The target is a cupin type-1 domain-containing protein from Pseudomonadota.

Target sequence: MTAPARTNPDANDAARTLTFEDDGTVPNNPDLPVVLLRGAVDPGAGEAAIRALYEANGWHETWTASVFDYQHYHPDAHEALCVAQGWADIQIGGPSGEILRVSAGDAMILPAGVGHCRCDKSDDFQICGGYPSDQPHATVIRAPDERRPDHVDQIAALSRPKTDPIFGEGGALVVLWG

Starting minibinder: MSLLEEAKEILKEEASPEDYQKFLAQVEKEKAQGVSFKGNPSALLKALKKVTTDPELIKLGDDFVDGHAH

Backbone model:
Amino acid sequence: MTAPARTNPDANDAARTLTFEDDGTVPNNPDLPVVLLRGAVDPGAGEAAIRALYEANGWHETWTASVFDYQHYHPDAHEALCVAQGWADIQIGGPSGEILRVSAGDAMILPAGVGHCRCDKSDDFQICGGYPSDQPHATVIRAPDERRPDHVDQIAALSRPKTDPIFGEGGALVVLWG
Amino acid sequence: MSLLEEAKEILKEEASPEDYQKFLAQVEKEKAQGVSFKGNPSALLKALKKVTTDPELIKLGDDFVDGHAH
């Protein structure tokens, strides 16, 4: 019923990449960068429109919630995140990684293995997540205690999506992970 | 058990009967307006904030969203 959120092509052209090596605590993804798309959708779009956009682009099992405030990663799914409301400071890449302030309309695509942790947020913070169609169940691994050596192989074996969760076919994610 | 049923269990135990009934009414109002609570703990917190300013209940709602984070 809700139309997909309107996207901003300038964000596709201005995509940033951040690459993180395994730091012992989290495996990260040495092959695939985090893709940051600031202002990817209208900041007033709302969570339902962002989730509809994911679904239209073939990213599924969508949700609207927060990010855990402990260091964690997913060994079995790449993850799209787009802030629907408010802001958060999210540490990406493990305890020595980078802390990014993200606000409504900003998107981050985290390849499997990338550590993430919410450091702070506004009272009204909402963020929408989604996963590639062949990766429907993101397992939460709390680092470092739940990390297992086989996660590295699991991460390396994951397929790369054929669509960007925001921009679809030919979008920045496909180009940058291609 | 659905996110809504989990939220109902918590609030039935922790909120006054009046606040609990206000929450239930707000949820039904928002469903009628097309809001889905599936996969959406943030919508439940938002509904709670429309019916109460009790900081203890709001903290429970924040903790609920954090417990269903990703």

Every structure and binding outcome described here was predicted by a model, and none was measured.

We began with V65I, in the binder's fourth helix, where valine rested against target A65. Predicted affinity decreased, and the model could no longer place the binder with confidence. This spot may have had no room for an extra carbon.

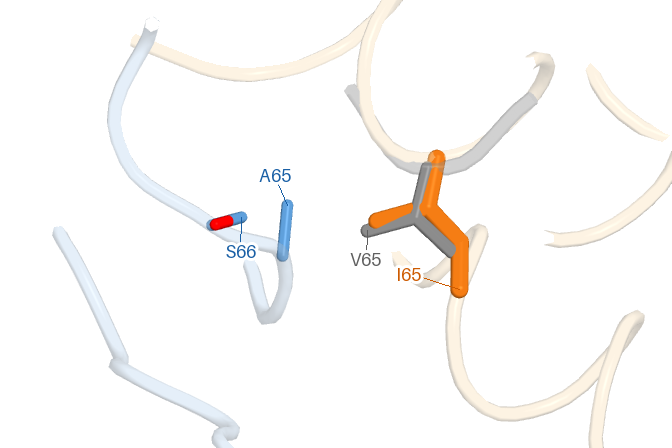
V65I near target A65 and S66, with the old side chain in gray, the new one in orange and target residues in blue. Throughout, dashed lines are the polar contacts of just the one model drawn; some don't hold up in repeat predictions, and the text doesn't count them.

Next came N40R. This binder loop asparagine hydrogen-bonded to target E47 and leaned on T64. The predicted effect was negative, with no reliable binding arrangement. Arginine could in principle pair with glutamate, but its length may have suited this site poorly.

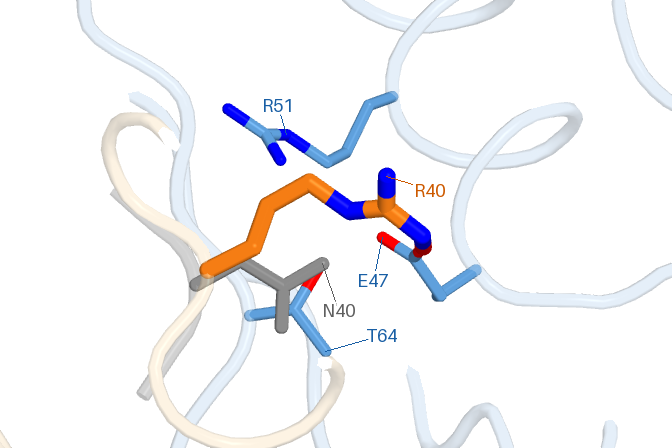
N40R with target E47, R51 and T64.

A69M changed an alanine in the binder's tail that nestled against target S66, V67 and F68. Predicted affinity fell, and the binder's placement became uncertain. Methionine was probably too bulky to lie so close to that target loop.

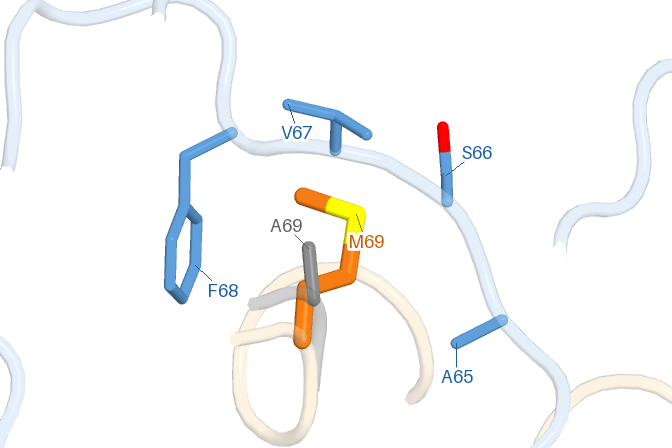
A69M beside target A65, S66, V67 and F68.

One variant combined N40M with K49E. Binder N40 touched target E47 and T64, while K49, in the third helix, hydrogen-bonded to the backbone of target D123. The predicted effect was negative, and no dependable complex emerged. Methionine lacked asparagine's amide and glutamate brought negative charge toward an acidic loop, so either could have been responsible.

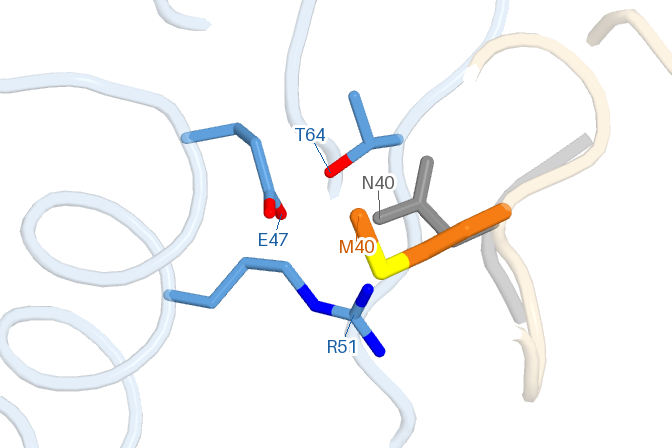
N40M with target E47, R51 and T64.

L45F replaced a leucine in the binder's third helix that had no lasting contact with the target. Predicted affinity increased, and this variant became the parent sequence. Phenylalanine made no lasting contact either, but binder D62 gained a salt bridge to target K121. Perhaps the ring adjusted how the binder's helices packed, though the contacts did not establish that.

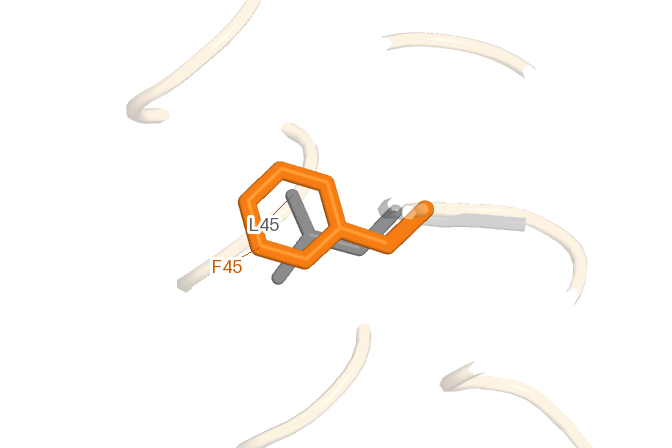
L45F, with no target residue close enough to be drawn.

A69G and H70R then changed the binder's tail together. A69 lay against target S66, V67 and F68. H70 packed on target W63, hydrogen-bonded to Y131, and used its backbone to bond with S66, F68 and H72. The predicted effect was neutral, so the parent sequence stayed. Glycine only grazed the target, and arginine kept all but the Y131 contact, while binder D66 gained a hydrogen bond to target S66. The surviving backbone bonds may explain the tolerance.

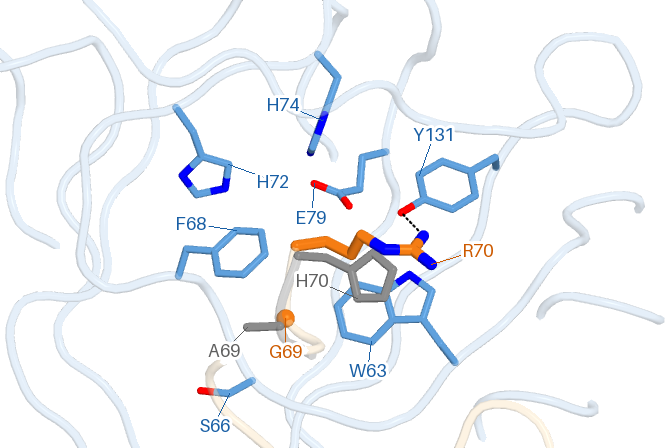
A69G and H70R among target W63, S66, F68, H72 and Y131.

V65I was tried again, now alongside F45, with the binder's valine still resting on target A65. Predicted affinity dropped sharply, and again the complex could not be modelled with confidence. That was consistent with a close fit around valine.

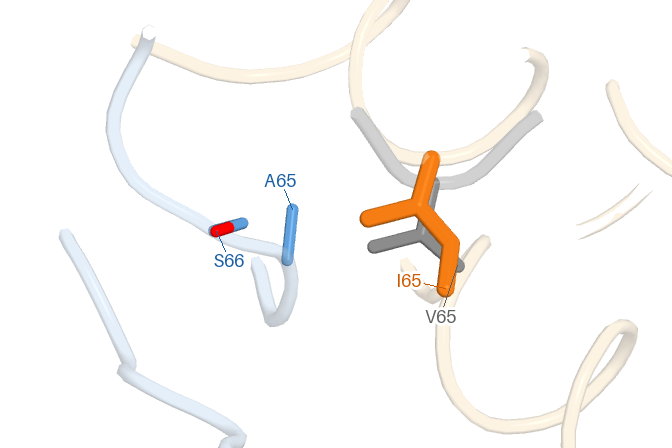
V65I beside target A65 and S66.

G39N added a side chain to a binder loop glycine whose backbone hydrogen-bonded to that of target T64. The predicted effect was strongly positive, and this became the new parent sequence. Asparagine preserved that bond, added one to the backbone of target T62, and packed against W63. It readily adopts backbone shapes otherwise typical of glycine, so it probably kept the loop's turn while extending its grip.

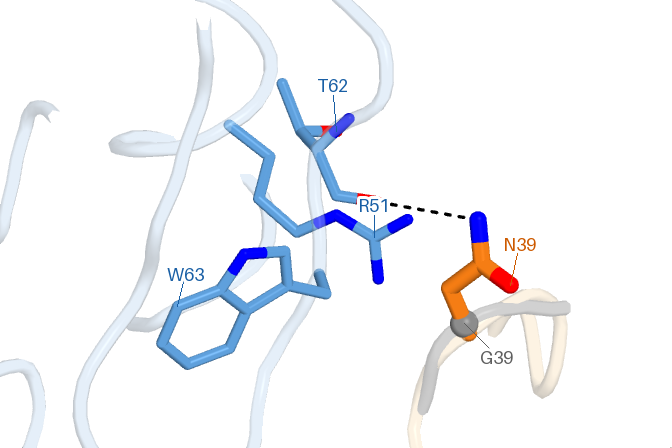
G39N with target R51, T62 and W63.

S42V altered a serine early in the binder's third helix. It packed on target T64 and Q126, and both its backbone and side chain hydrogen-bonded to the T64 backbone. Predicted affinity decreased greatly. Valine packed on target A65 and Q126 but made neither bond, and the binder's D62 salt bridge and V65 packing disappeared. New contacts from binder N40 and H70 did not compensate. Trading a hydroxyl for a branched hydrocarbon likely shifted the binder.

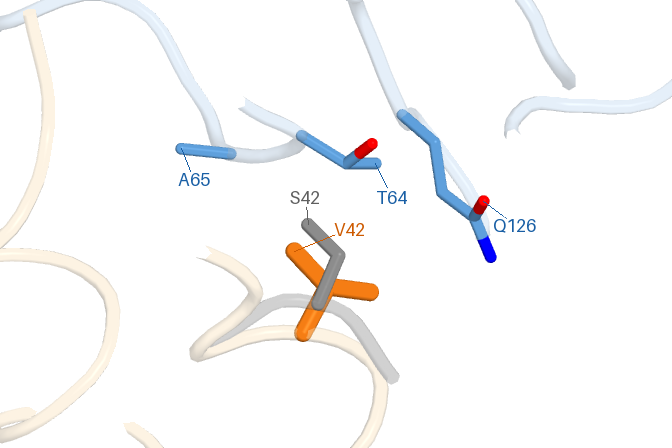
S42V with target T64, A65 and Q126.

K38I was paired with A69M. Binder K38, in the loop, hydrogen-bonded through its backbone to target R51, and A69 sat against target S66, V67 and F68. The predicted effect was strongly negative, leaving no trustworthy model of the complex. A69M had already been unfavorable alone, so this said little about isoleucine at position 38.

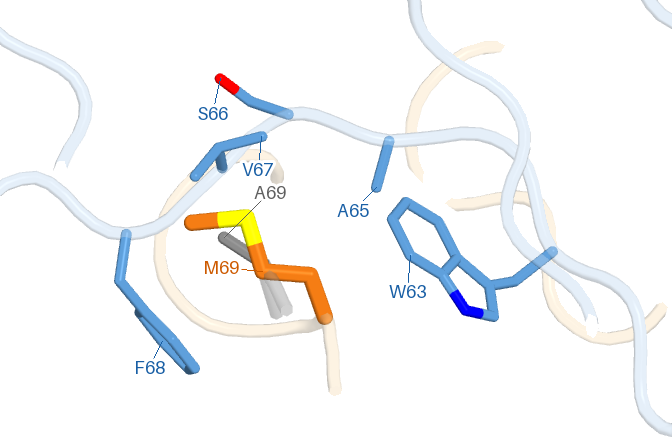
A69M near target W63, A65, S66, V67 and F68.

K49N shortened a binder lysine that, in this parent sequence, only brushed target D123 and D124. Predicted affinity fell steeply. Asparagine made no persistent contact. So light a touch hardly explained so large a loss, but lysine's positive charge may have attracted both aspartates from a distance.

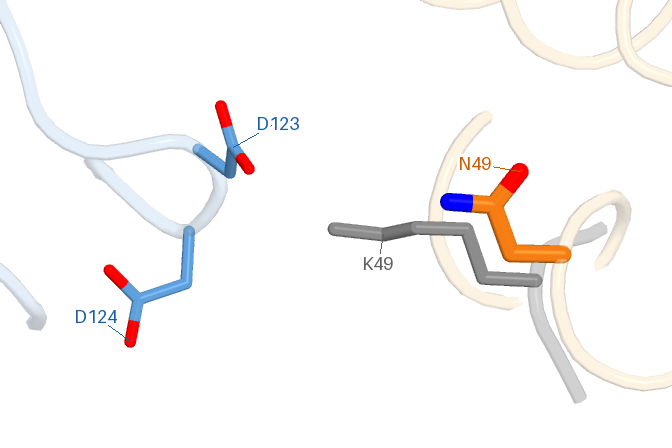
K49N near target D123 and D124.

D62E lengthened the aspartate in the binder's fourth helix that formed a salt bridge with target K121. The result was a large decrease in predicted affinity. Glutamate lost the bridge despite carrying the same charge. Binder S42 also lost its hydrogen bonds to target T64, and binder V65 came off target A65. Side-chain length evidently mattered, perhaps because it set how the helix sat.

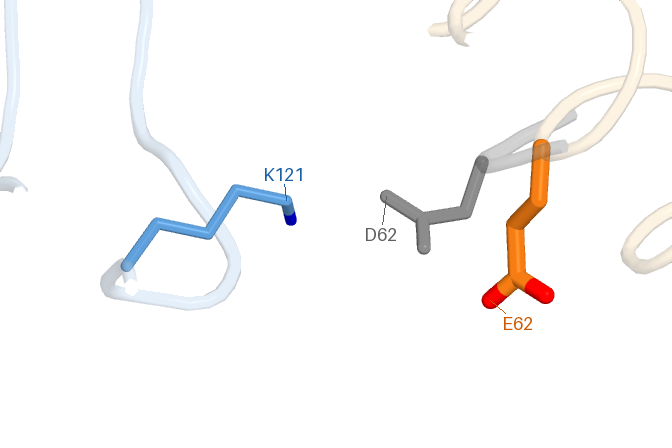
D62E with target K121.

Q33N and A43G, in the binder's second and third helices, replaced residues with no sustained target contact. The predicted effect was positive, and both were carried into the parent sequence. N33 stayed clear of the target, and G43 just grazed target Q126. Binder K49 regained its hydrogen bond to the target D123 backbone, while binder S42 lost its side-chain bond to target T64. The binder may have settled a little differently, but neither replacement could be credited alone.

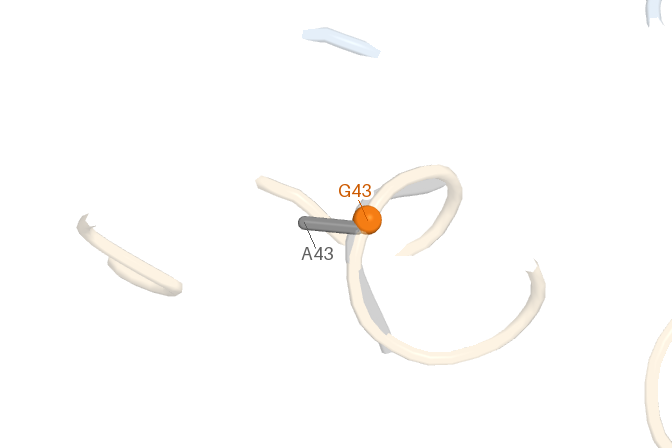
A43G, with no target residue near enough to be drawn.

A69I returned to the binder alanine lying against target S66, V67 and F68. Predicted affinity decreased markedly. Isoleucine packed on the same residues, but binder H70 lost its backbone bonds to target S66 and F68. As may have happened with methionine, the extra bulk seemed to pry the tail away.

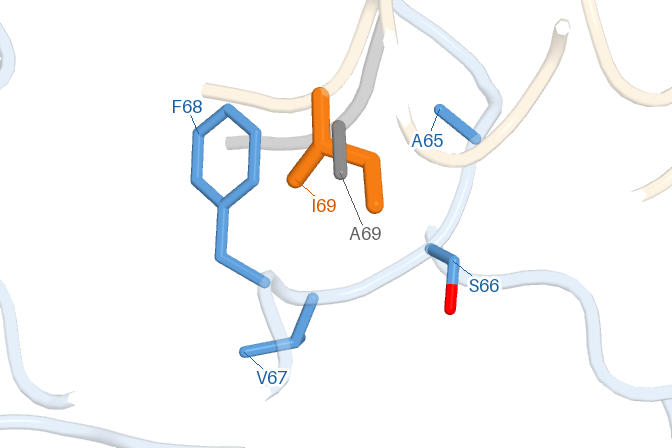
A69I beside target A65, S66, V67 and F68.

N40R and S42V were then combined. Binder N40 rested on target T64, while S42 packed on T64 and Q126 and hydrogen-bonded to the backbones of T64 and A65. The predicted effect was strongly negative. Arginine formed a salt bridge with target E47 but also approached the positively charged R51. Valine kept packing without the hydrogen bonds, and binder K46 and K49 lost their bonds to target Q85 and D123. Each replacement had been unfavorable alone, so both plausibly contributed.

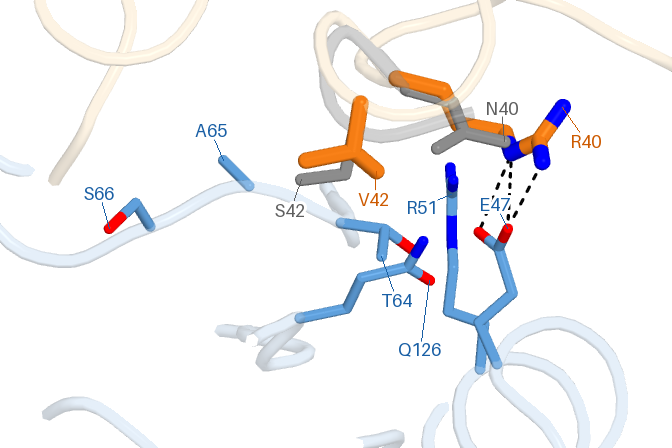
N40R and S42V with target E47, R51, T64, A65 and Q126.

N40Y came with A69G, changing the binder asparagine on target T64 and the alanine on target S66, V67 and F68. Predicted affinity dropped substantially, and the binder had no convincing position. Since G69 had been tolerated alongside R70, the large tyrosine was the likelier cause, although it was never tested alone.

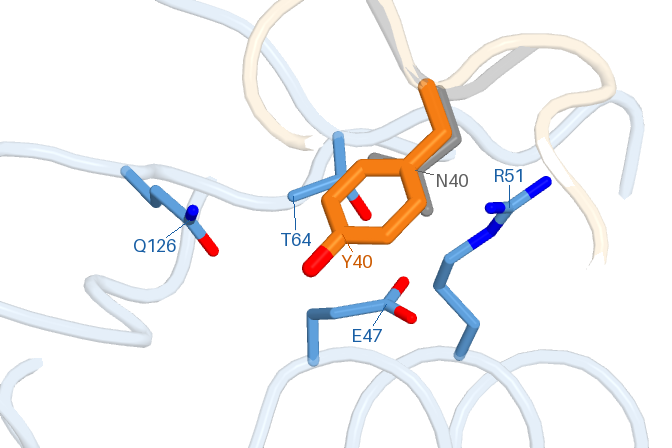
N40Y with target E47, R51, T64 and Q126.

The best design overall carried Q33N, G39N, A43G and L45F. Its predicted affinity was far higher than that of the starting design, and its interface was modelled with confidence.

Final sequence: MSLLEEAKEILKEEASPEDYQKFLAQVEKEKANGVSFKNNPSGLFKALKKVTTDPELIKLGDDFVDGHAH

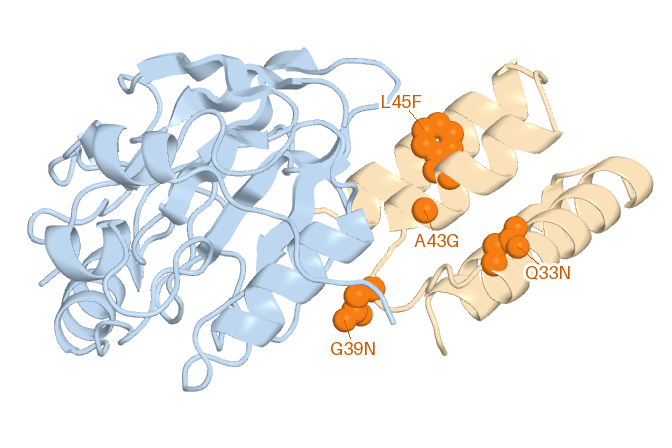
The final complex, with the target in pale blue, the binder in pale orange and the changed side chains as orange spheres.

So what did this target want? The predictions favored a binder that followed the target loop from T62 to F68 closely and hydrogen-bonded to its backbone. At one end, that meant asparagine at binder position 39, a compact asparagine at 40, P41 against target A65, and a small, polar serine at 42. At the other, it meant valine at 65 and a small residue at 69, leaving the backbone of residue 70 free to bond with target S66 and F68.

Around that core, the predictions favored lysine at binder position 49 near target D123 and D124, and aspartate at 62 for target K121. Binder K46 and D66 also paired with target Q85 and R118, though neither was varied. Phenylalanine at 45 and the N33 and G43 pair helped with little direct contact. The predictions argued against added bulk at binder positions 40, 65 and 69, valine at 42, losing the lysine at 49, and lengthening the acid at 62.